Designing a minibinder against a HEPN domain-containing protein from Candidatus Nomurabacteria

Our target was this sequence: MSNQELIKFWFNSSKKDWEVVAVLMRSKSYMHALFFSHLSLEKYLKGMIVSNGGESPISHDLLLLAKRAKINLTDEHAKLLYEVNAFNIKARYDDYKNSFYKKATSEFTKKYISKINKFIIWLKKQ

We started from this binder: FDLGYDPDDPEAAPGYTAEQRRIVRILHRLWQQFLRAYEAYNRAEEELHEDRQAGRTARRPELEAEVARALRELLAAKRRLVDYARRYE

Co-folded model of the target and the binder:
Amino acid sequence: MSNQELIKFWFNSSKKDWEVVAVLMRSKSYMHALFFSHLSLEKYLKGMIVSNGGESPISHDLLLLAKRAKINLTDEHAKLLYEVNAFNIKARYDDYKNSFYKKATSEFTKKYISKINKFIIWLKKQ
Amino acid sequence: FDLGYDPDDPEAAPGYTAEQRRIVRILHRLWQQFLRAYEAYNRAEEELHEDRQAGRTARRPELEAEVARALRELLAAKRRLVDYARRYE
Repeated sequence: MSNQELIKFWFNSSKKDWEVVAVLMRSKSYMHALFFSHLSLEKYLKGMIVSNGGESPISHDLLLLAKRAKINLTDEHAKLLYEVNAFNIKARYDDYKNSFYKKATSEFTKKYISKINKFIIWLKKQ
Repeated sequence: FDLGYDPDDPEAAPGYTAEQRRIVRILHRLWQQFLRAYEAYNRAEEELHEDRQAGRTARRPELEAEVARALRELLAAKRRLVDYARRYE
């Protein structure tokens, strides 16, 4: 796969996962939508790493990926990535009785989806 | 079982109907299948990556085939989840 094909793969794959977020939001599957929002952002950052000539690491840690993409995060963005990291499977248990499952209300989820979308828009300017 | 319910917010949306709870339970099972496929794909990718970093080539075709198979299974699991969710959006 050429470098340009690899870059396109990551950004397209990110876009496809973002479309899944919208579907899950409409079906009120909020915890699951949050997980896919993490995946979408992870893939976008991997696309940025490859765009800069780097090698995409085997990692789901958004802070590590942003560092590898040489992004100068604001404190607000760094806090967002720290919080969104918890949406990944390794940072969470998926028991229906879990407090995170109860925290994933419509309002909670919409807040983070909006913040992640704005962050991706900001990334496109970097 | 109560998705999005907050007992301390009197304006919180009412709990899901029995049908909505059934739908979300099925979505959760499909999501668990997706997660298992996602983890299997990640393991296959990690093994291929380690093989490449070590400069080993004897198992390269086998490891590449495993990644391709795991990716196909991951995409199939994702499709089942999304297709079900779209039926009830």

All the structures and effects here came from computation, and none from experiment.

The first design combined H49N, K78L and E89A, and against the starting binder it was computed to be strongly negative for binding. The binder's His49 had rested on the target's Ile58, its Lys78 had paired with Asp17 and leaned on Phe36, and its Glu89 had paired with Arg26. Losing those charge pairs may have hurt, but the new complex could not be placed reliably, so the cause stayed uncertain.

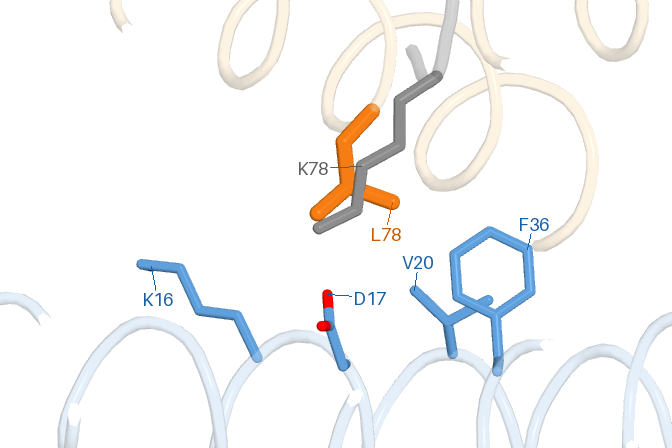
K78L near the target's Lys16, Asp17, Val20 and Phe36, with the old side chain in gray, the new one in orange and target residues in blue. Here and below, any dashes link polar atoms that lie close in one sampled model; only those that persist from model to model count as bonds in the text.

L3I and F34L, applied to the starting binder, yielded a much looser predicted complex. Phe34, on the binder's first helix, had lain against the target's Phe35, Phe36 and Leu39. Leucine reached only Phe36, suggesting it was too small to cover this hydrophobic patch. The binder also shifted, and its loop residue 3 lost a faint touch on the target's Tyr101.

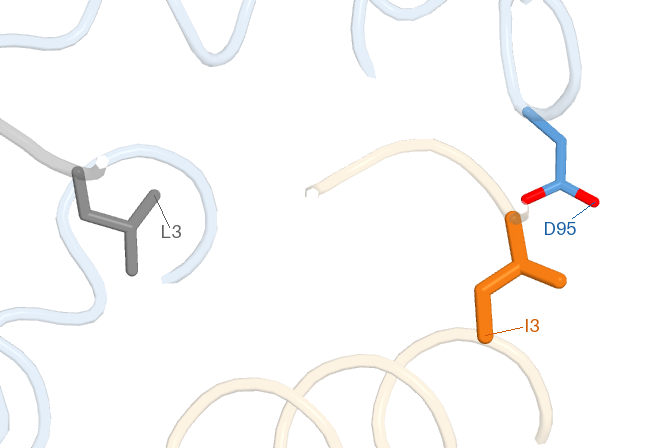
L3I near the target's Asp95, with the old binder overlaid on the new pose.

Within the starting binder, R25S, E46N and K78Q decreased the predicted affinity. On the binder's second helix, Gln78 settled against the target's Val20, giving up lysine's contacts with Asp17 and Phe36. A neutral amide cannot form a salt bridge, which may explain the loss. The binder's position 25 had no lasting contact either way, while Asn46 moved onto the target's Ile58.

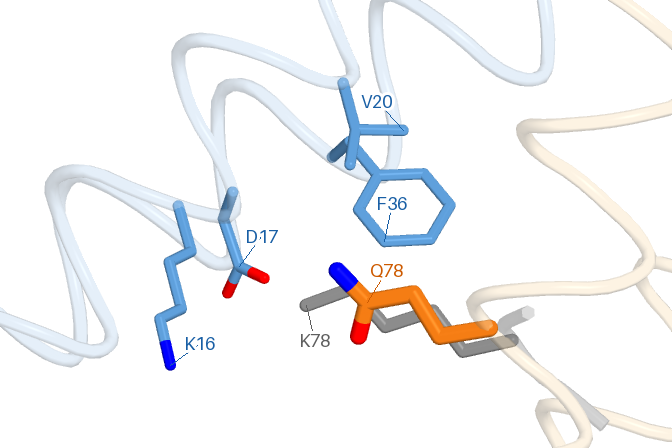
K78Q beside the target's Asp17, Val20 and Phe36.

Next came R25Y, Y38H and A85E, computed to be strongly negative for binding relative to the start. The binder's Tyr38 had covered the target's Phe35 and Leu39 and hydrogen bonded to His60. Its Ala85 had sat at the edge of the target's Val23, Leu24 and Ser27, perhaps a poor place for a charge. With no dependable model of the new complex, we could not single out a cause.

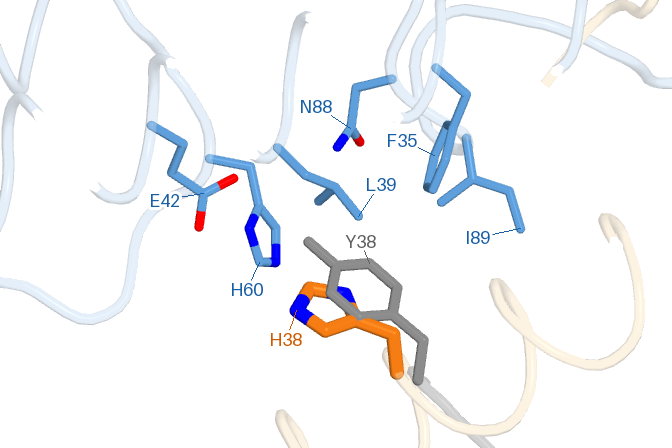
Y38H overlaid on the earlier pose, near the target's Phe35, Leu39 and His60.

Applying D2P and H28D to the starting binder yielded a much tighter predicted complex. On the binder's first helix, His28 had hydrogen bonded to the target's His32. In a shifted pose, Asp28 formed a salt bridge with the target's Lys97, and the binder's Asp9 found Lys102. The binder's residue 2 moved from grazing the target's Lys102 to grazing Lys28. Acidic groups plausibly suited this lysine-rich edge, though the two changes were not separated. This became the best design so far, and both were carried forward.

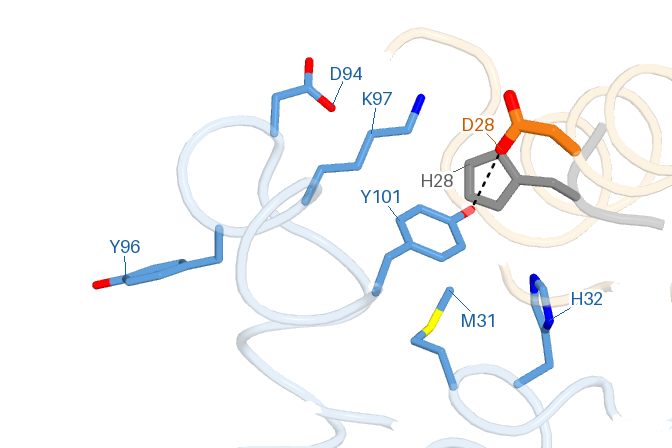
H28D among the target's His32, Lys97 and Tyr101.

In that new background, D6E, E11V and E39D sharply decreased the predicted affinity. The binder's Asp6 had paired with the target's Lys97 and rested on Tyr101. Glutamate kept the charge but neither contact, so side-chain length may have mattered in this loop. The pose shifted, and the binder's Asp9 lost the target's Lys102. The binder's Asp39 did gain a salt bridge to Arg92, while position 11 stayed clear of the target.

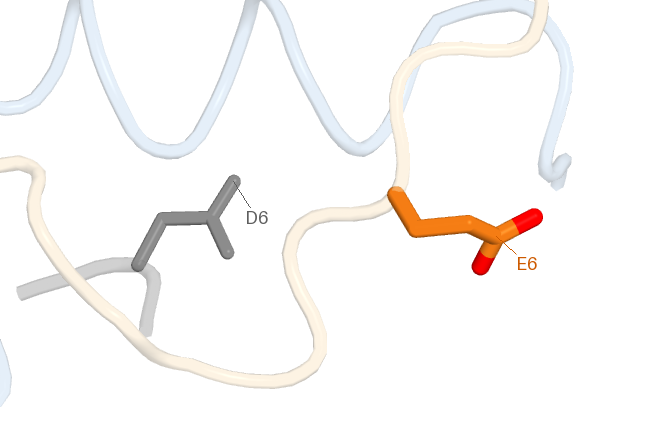
D6E, with the old binder overlaid on the new pose and no target residue close enough to draw.

Against the best design so far, D9Q with Y38S was computed to be strongly negative for binding. The binder's Tyr38 had been touching the target's Phe35, Leu39 and Arg92, and hydrogen bonding to His60 and Asn88. Serine held none of these, and the binder's neutral Gln9 lost the salt bridge to Lys102. The binder shifted too, and either change could have been responsible.

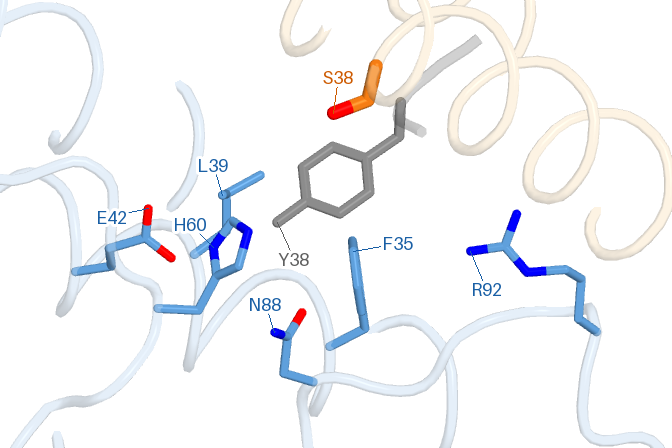
Y38S facing the target's Phe35, Leu39, His60 and Asn88.

L35A and E45L, applied to the best design so far, yielded a much looser predicted binder. Its Leu35 had rested on the target's Arg92, whereas alanine met Tyr93. The binder's Trp31 also came away from the target's Met31, and its Leu81 from Phe36, so the smaller side chain may have unsettled the hydrophobic face. The binder's position 45 only brushed the target's Ile58, before and after.

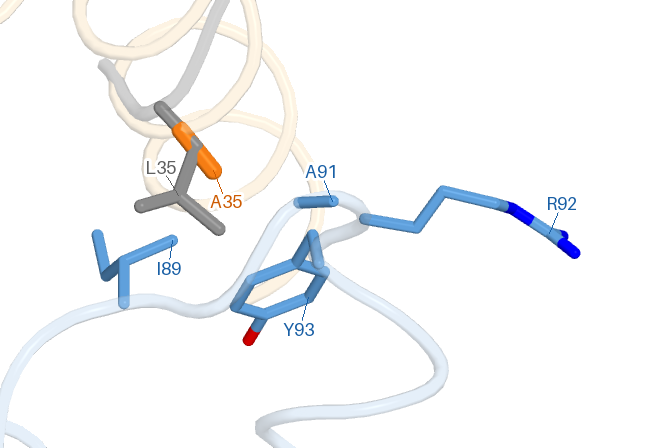
L35A near the target's Ala91, Arg92 and Tyr93.

Together, P2E, L35E and A85L sharply decreased the predicted affinity. The binder's Pro2 had grazed the target's Lys28, and its Leu35 had lain on Arg92, yet offering those basic residues glutamates brought no benefit. The binder's Ala85, close to the target's Leu24 and Ser27, may have had little room to grow. These remained guesses, because no trustworthy pose emerged.

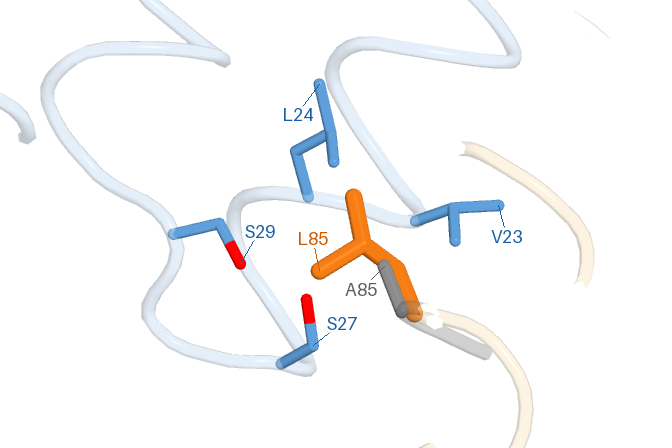
A85L overlaid on the earlier pose, beside the target's Val23, Leu24 and Ser27.

Y38N with H49W was computed to be roughly flat for binding. The binder's Asn38 gave up tyrosine's hydrogen bonds and only skimmed the target's Phe35, while Trp49 lay on Ile58 as histidine had. Elsewhere, the binder's Trp31 gained the target's Phe36, and its Leu35 and Glu39 reached Ala91. Those contacts, or the larger ring at 49, may have compensated, so Tyr38 was not indispensable in the models. Neither change was kept.

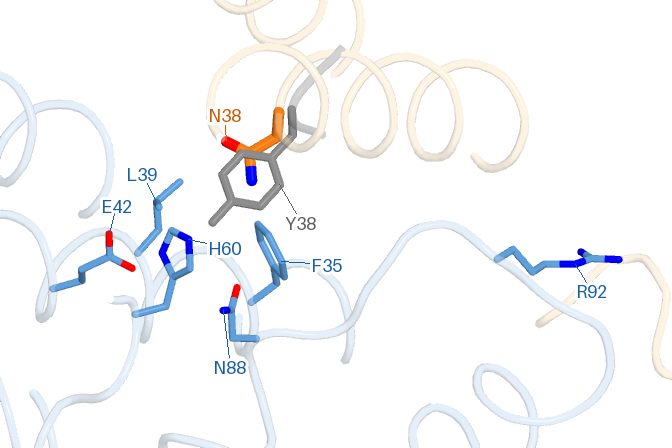
Y38N near the target's Phe35, His60 and Asn88.

Introducing G4L and D6S yielded a looser predicted binder than the best design so far. Its Gly4 had made a backbone hydrogen bond with the target's Lys28, and leucine lost it, perhaps because the loop needed glycine's flexibility. The binder's Ser6 stayed on the target's Tyr101, but gave up the salt bridge to Lys97 with no polar contact to replace it.

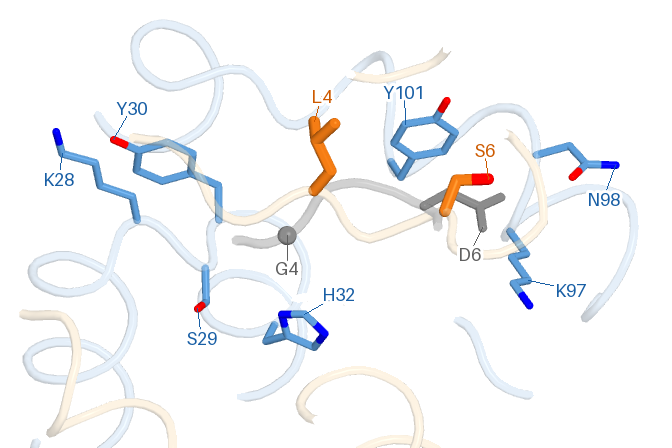
G4L and D6S near the target's Lys28, Lys97 and Tyr101.

The combination of D28M, Y38F and K78D greatly decreased the predicted affinity, and the binder adopted a different pose. Its Met28 lay on the target's His32, Phe35 and Phe36 instead of pairing with Lys97. Its Phe38, lacking the hydroxyl, left the His60 region for the target's Trp10. Its Asp78 traded the target's Asp17 for Lys16, Ser13 and Phe9. Removing several polar anchors at once may have cost the binder its orientation.

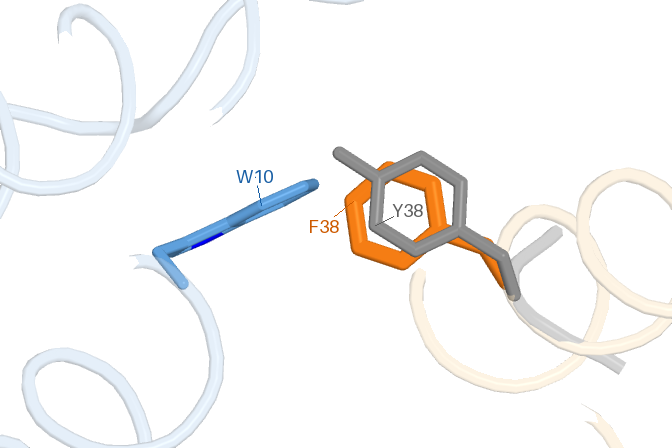
Y38F near the target's Trp10, with the old binder overlaid on the new pose.

Compared with the best design so far, L3M with Y38W was computed to be strongly negative for binding. The binder's Trp38 still covered the target's Phe35 and Leu39, but made no hydrogen bond to His60 or Asn88. Its Met3 lost leucine's backbone bond to the target's Lys28, and as the pose shifted, the loop's Asp6 and Asp9 let go of Tyr101 and Lys102. The damage could have begun at either site.

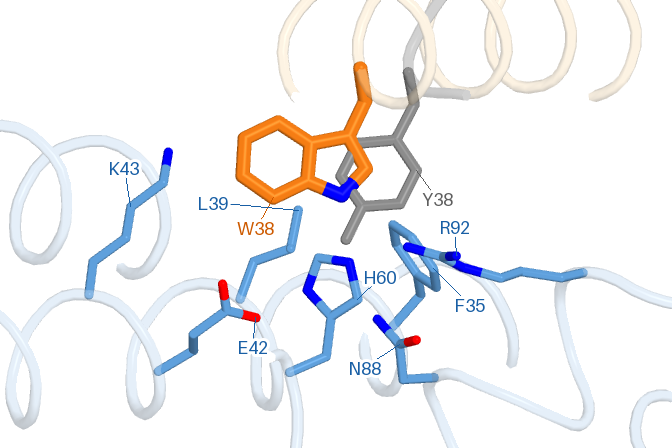
Y38W among the target's Phe35, Leu39, His60 and Asn88.

L3E, Y5K and D9F, all in the binder's opening loop, yielded a much looser predicted complex. Glu3 lost the backbone bond to the target's Lys28, and Lys5 lost a light touch on Tyr101. The binder's Phe9 gave up the target's Lys102 and lay on Tyr101, while its Asp6 left that ring and the pose shifted. The new aromatic contact apparently could not make up for the rearranged loop.

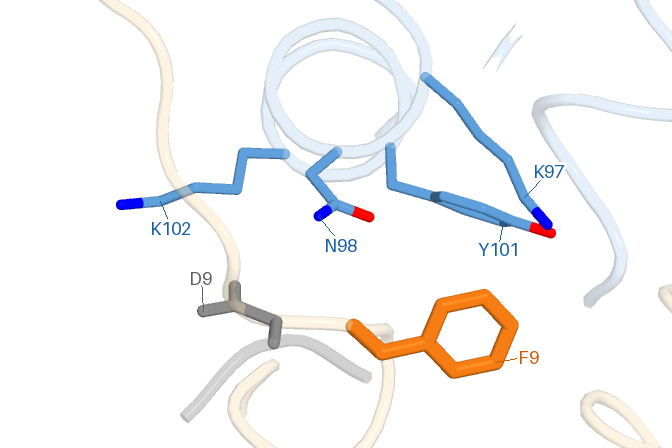
D9F beside the target's Lys97, Tyr101 and Lys102.

Within the best design so far, D6N, P14A and L27F increased the predicted affinity. Where the binder's Leu27 had only grazed the target's Ser29 and His32, Phe27 sat against both and reached Leu24, plausibly filling spare room. The binder's Asn6 stayed on the target's Tyr101 and exchanged the Lys97 salt bridge for a hydrogen bond to Asn98. Position 14 had no steady partner either way. The binder's Leu3 gained a backbone bond to the target's Ser27, while its Asp9 lost Lys102, so that pairing was evidently not essential. No change could be credited alone, and all three were carried forward.

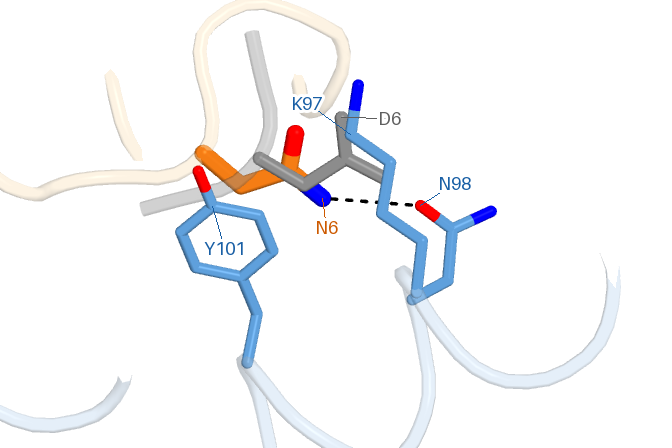
D6N near the target's Lys97, Asn98 and Tyr101.

Against that updated design, P2A with R86N was computed to be about flat for binding. The binder's Ala2 touched the target's Lys28 as proline had, and its Asn86 touched Val23 as arginine had. Its Glu39 also gained a contact with the target's Lys90. Both positions seemed tolerant, but neither change was kept.

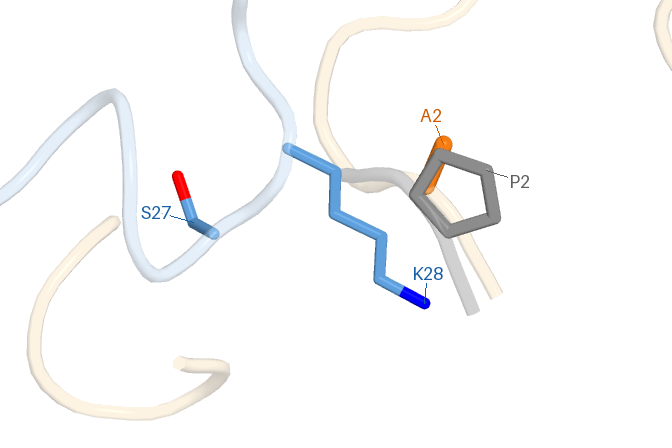
P2A beside the target's Ser27 and Lys28.

The best design overall therefore carried D2P, D6N, P14A, L27F and H28D. It was predicted to bind far better than the start, with a confidently modelled interface.

Its sequence was: FPLGYNPDDPEAAAGYTAEQRRIVRIFDRLWQQFLRAYEAYNRAEEELHEDRQAGRTARRPELEAEVARALRELLAAKRRLVDYARRYE

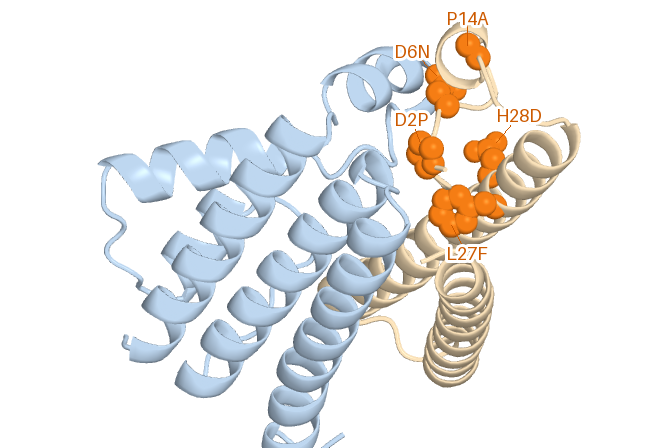
The whole final complex, with the target in pale blue, the binder in pale orange and the side chains that differ from the start as orange spheres.

So what did this target want? The predictions favored large hydrophobic side chains at binder positions 27, 31, 34, 35 and 81, covering the target's Leu24, Met31, His32, Phe35 and Phe36. Tyrosine at binder position 38 suited the boundary between that patch and the target's His60 and Asn88, although asparagine was tolerated alongside Trp49. Around this core, the models favored the binder's Lys78 opposite Asp17, its Glu89 opposite Arg26, and its Val82 against Val20 and Val23.

In the binder's opening loop, the predictions favored keeping Leu3 and Gly4 near the target's Ser27 and Lys28, with a short polar residue at 6 against Tyr101. They also favored an acid near the target's Lys97, a role that had passed from the binder's Asp28 to its Asp8 by the final model. The changes to avoid were shrinking the binder's Phe34 or Leu35, enlarging Ala85, replacing Leu3 and removing the positive charge at 78. Each of those came bundled with other changes, so the predictions argued against them without isolating their effects.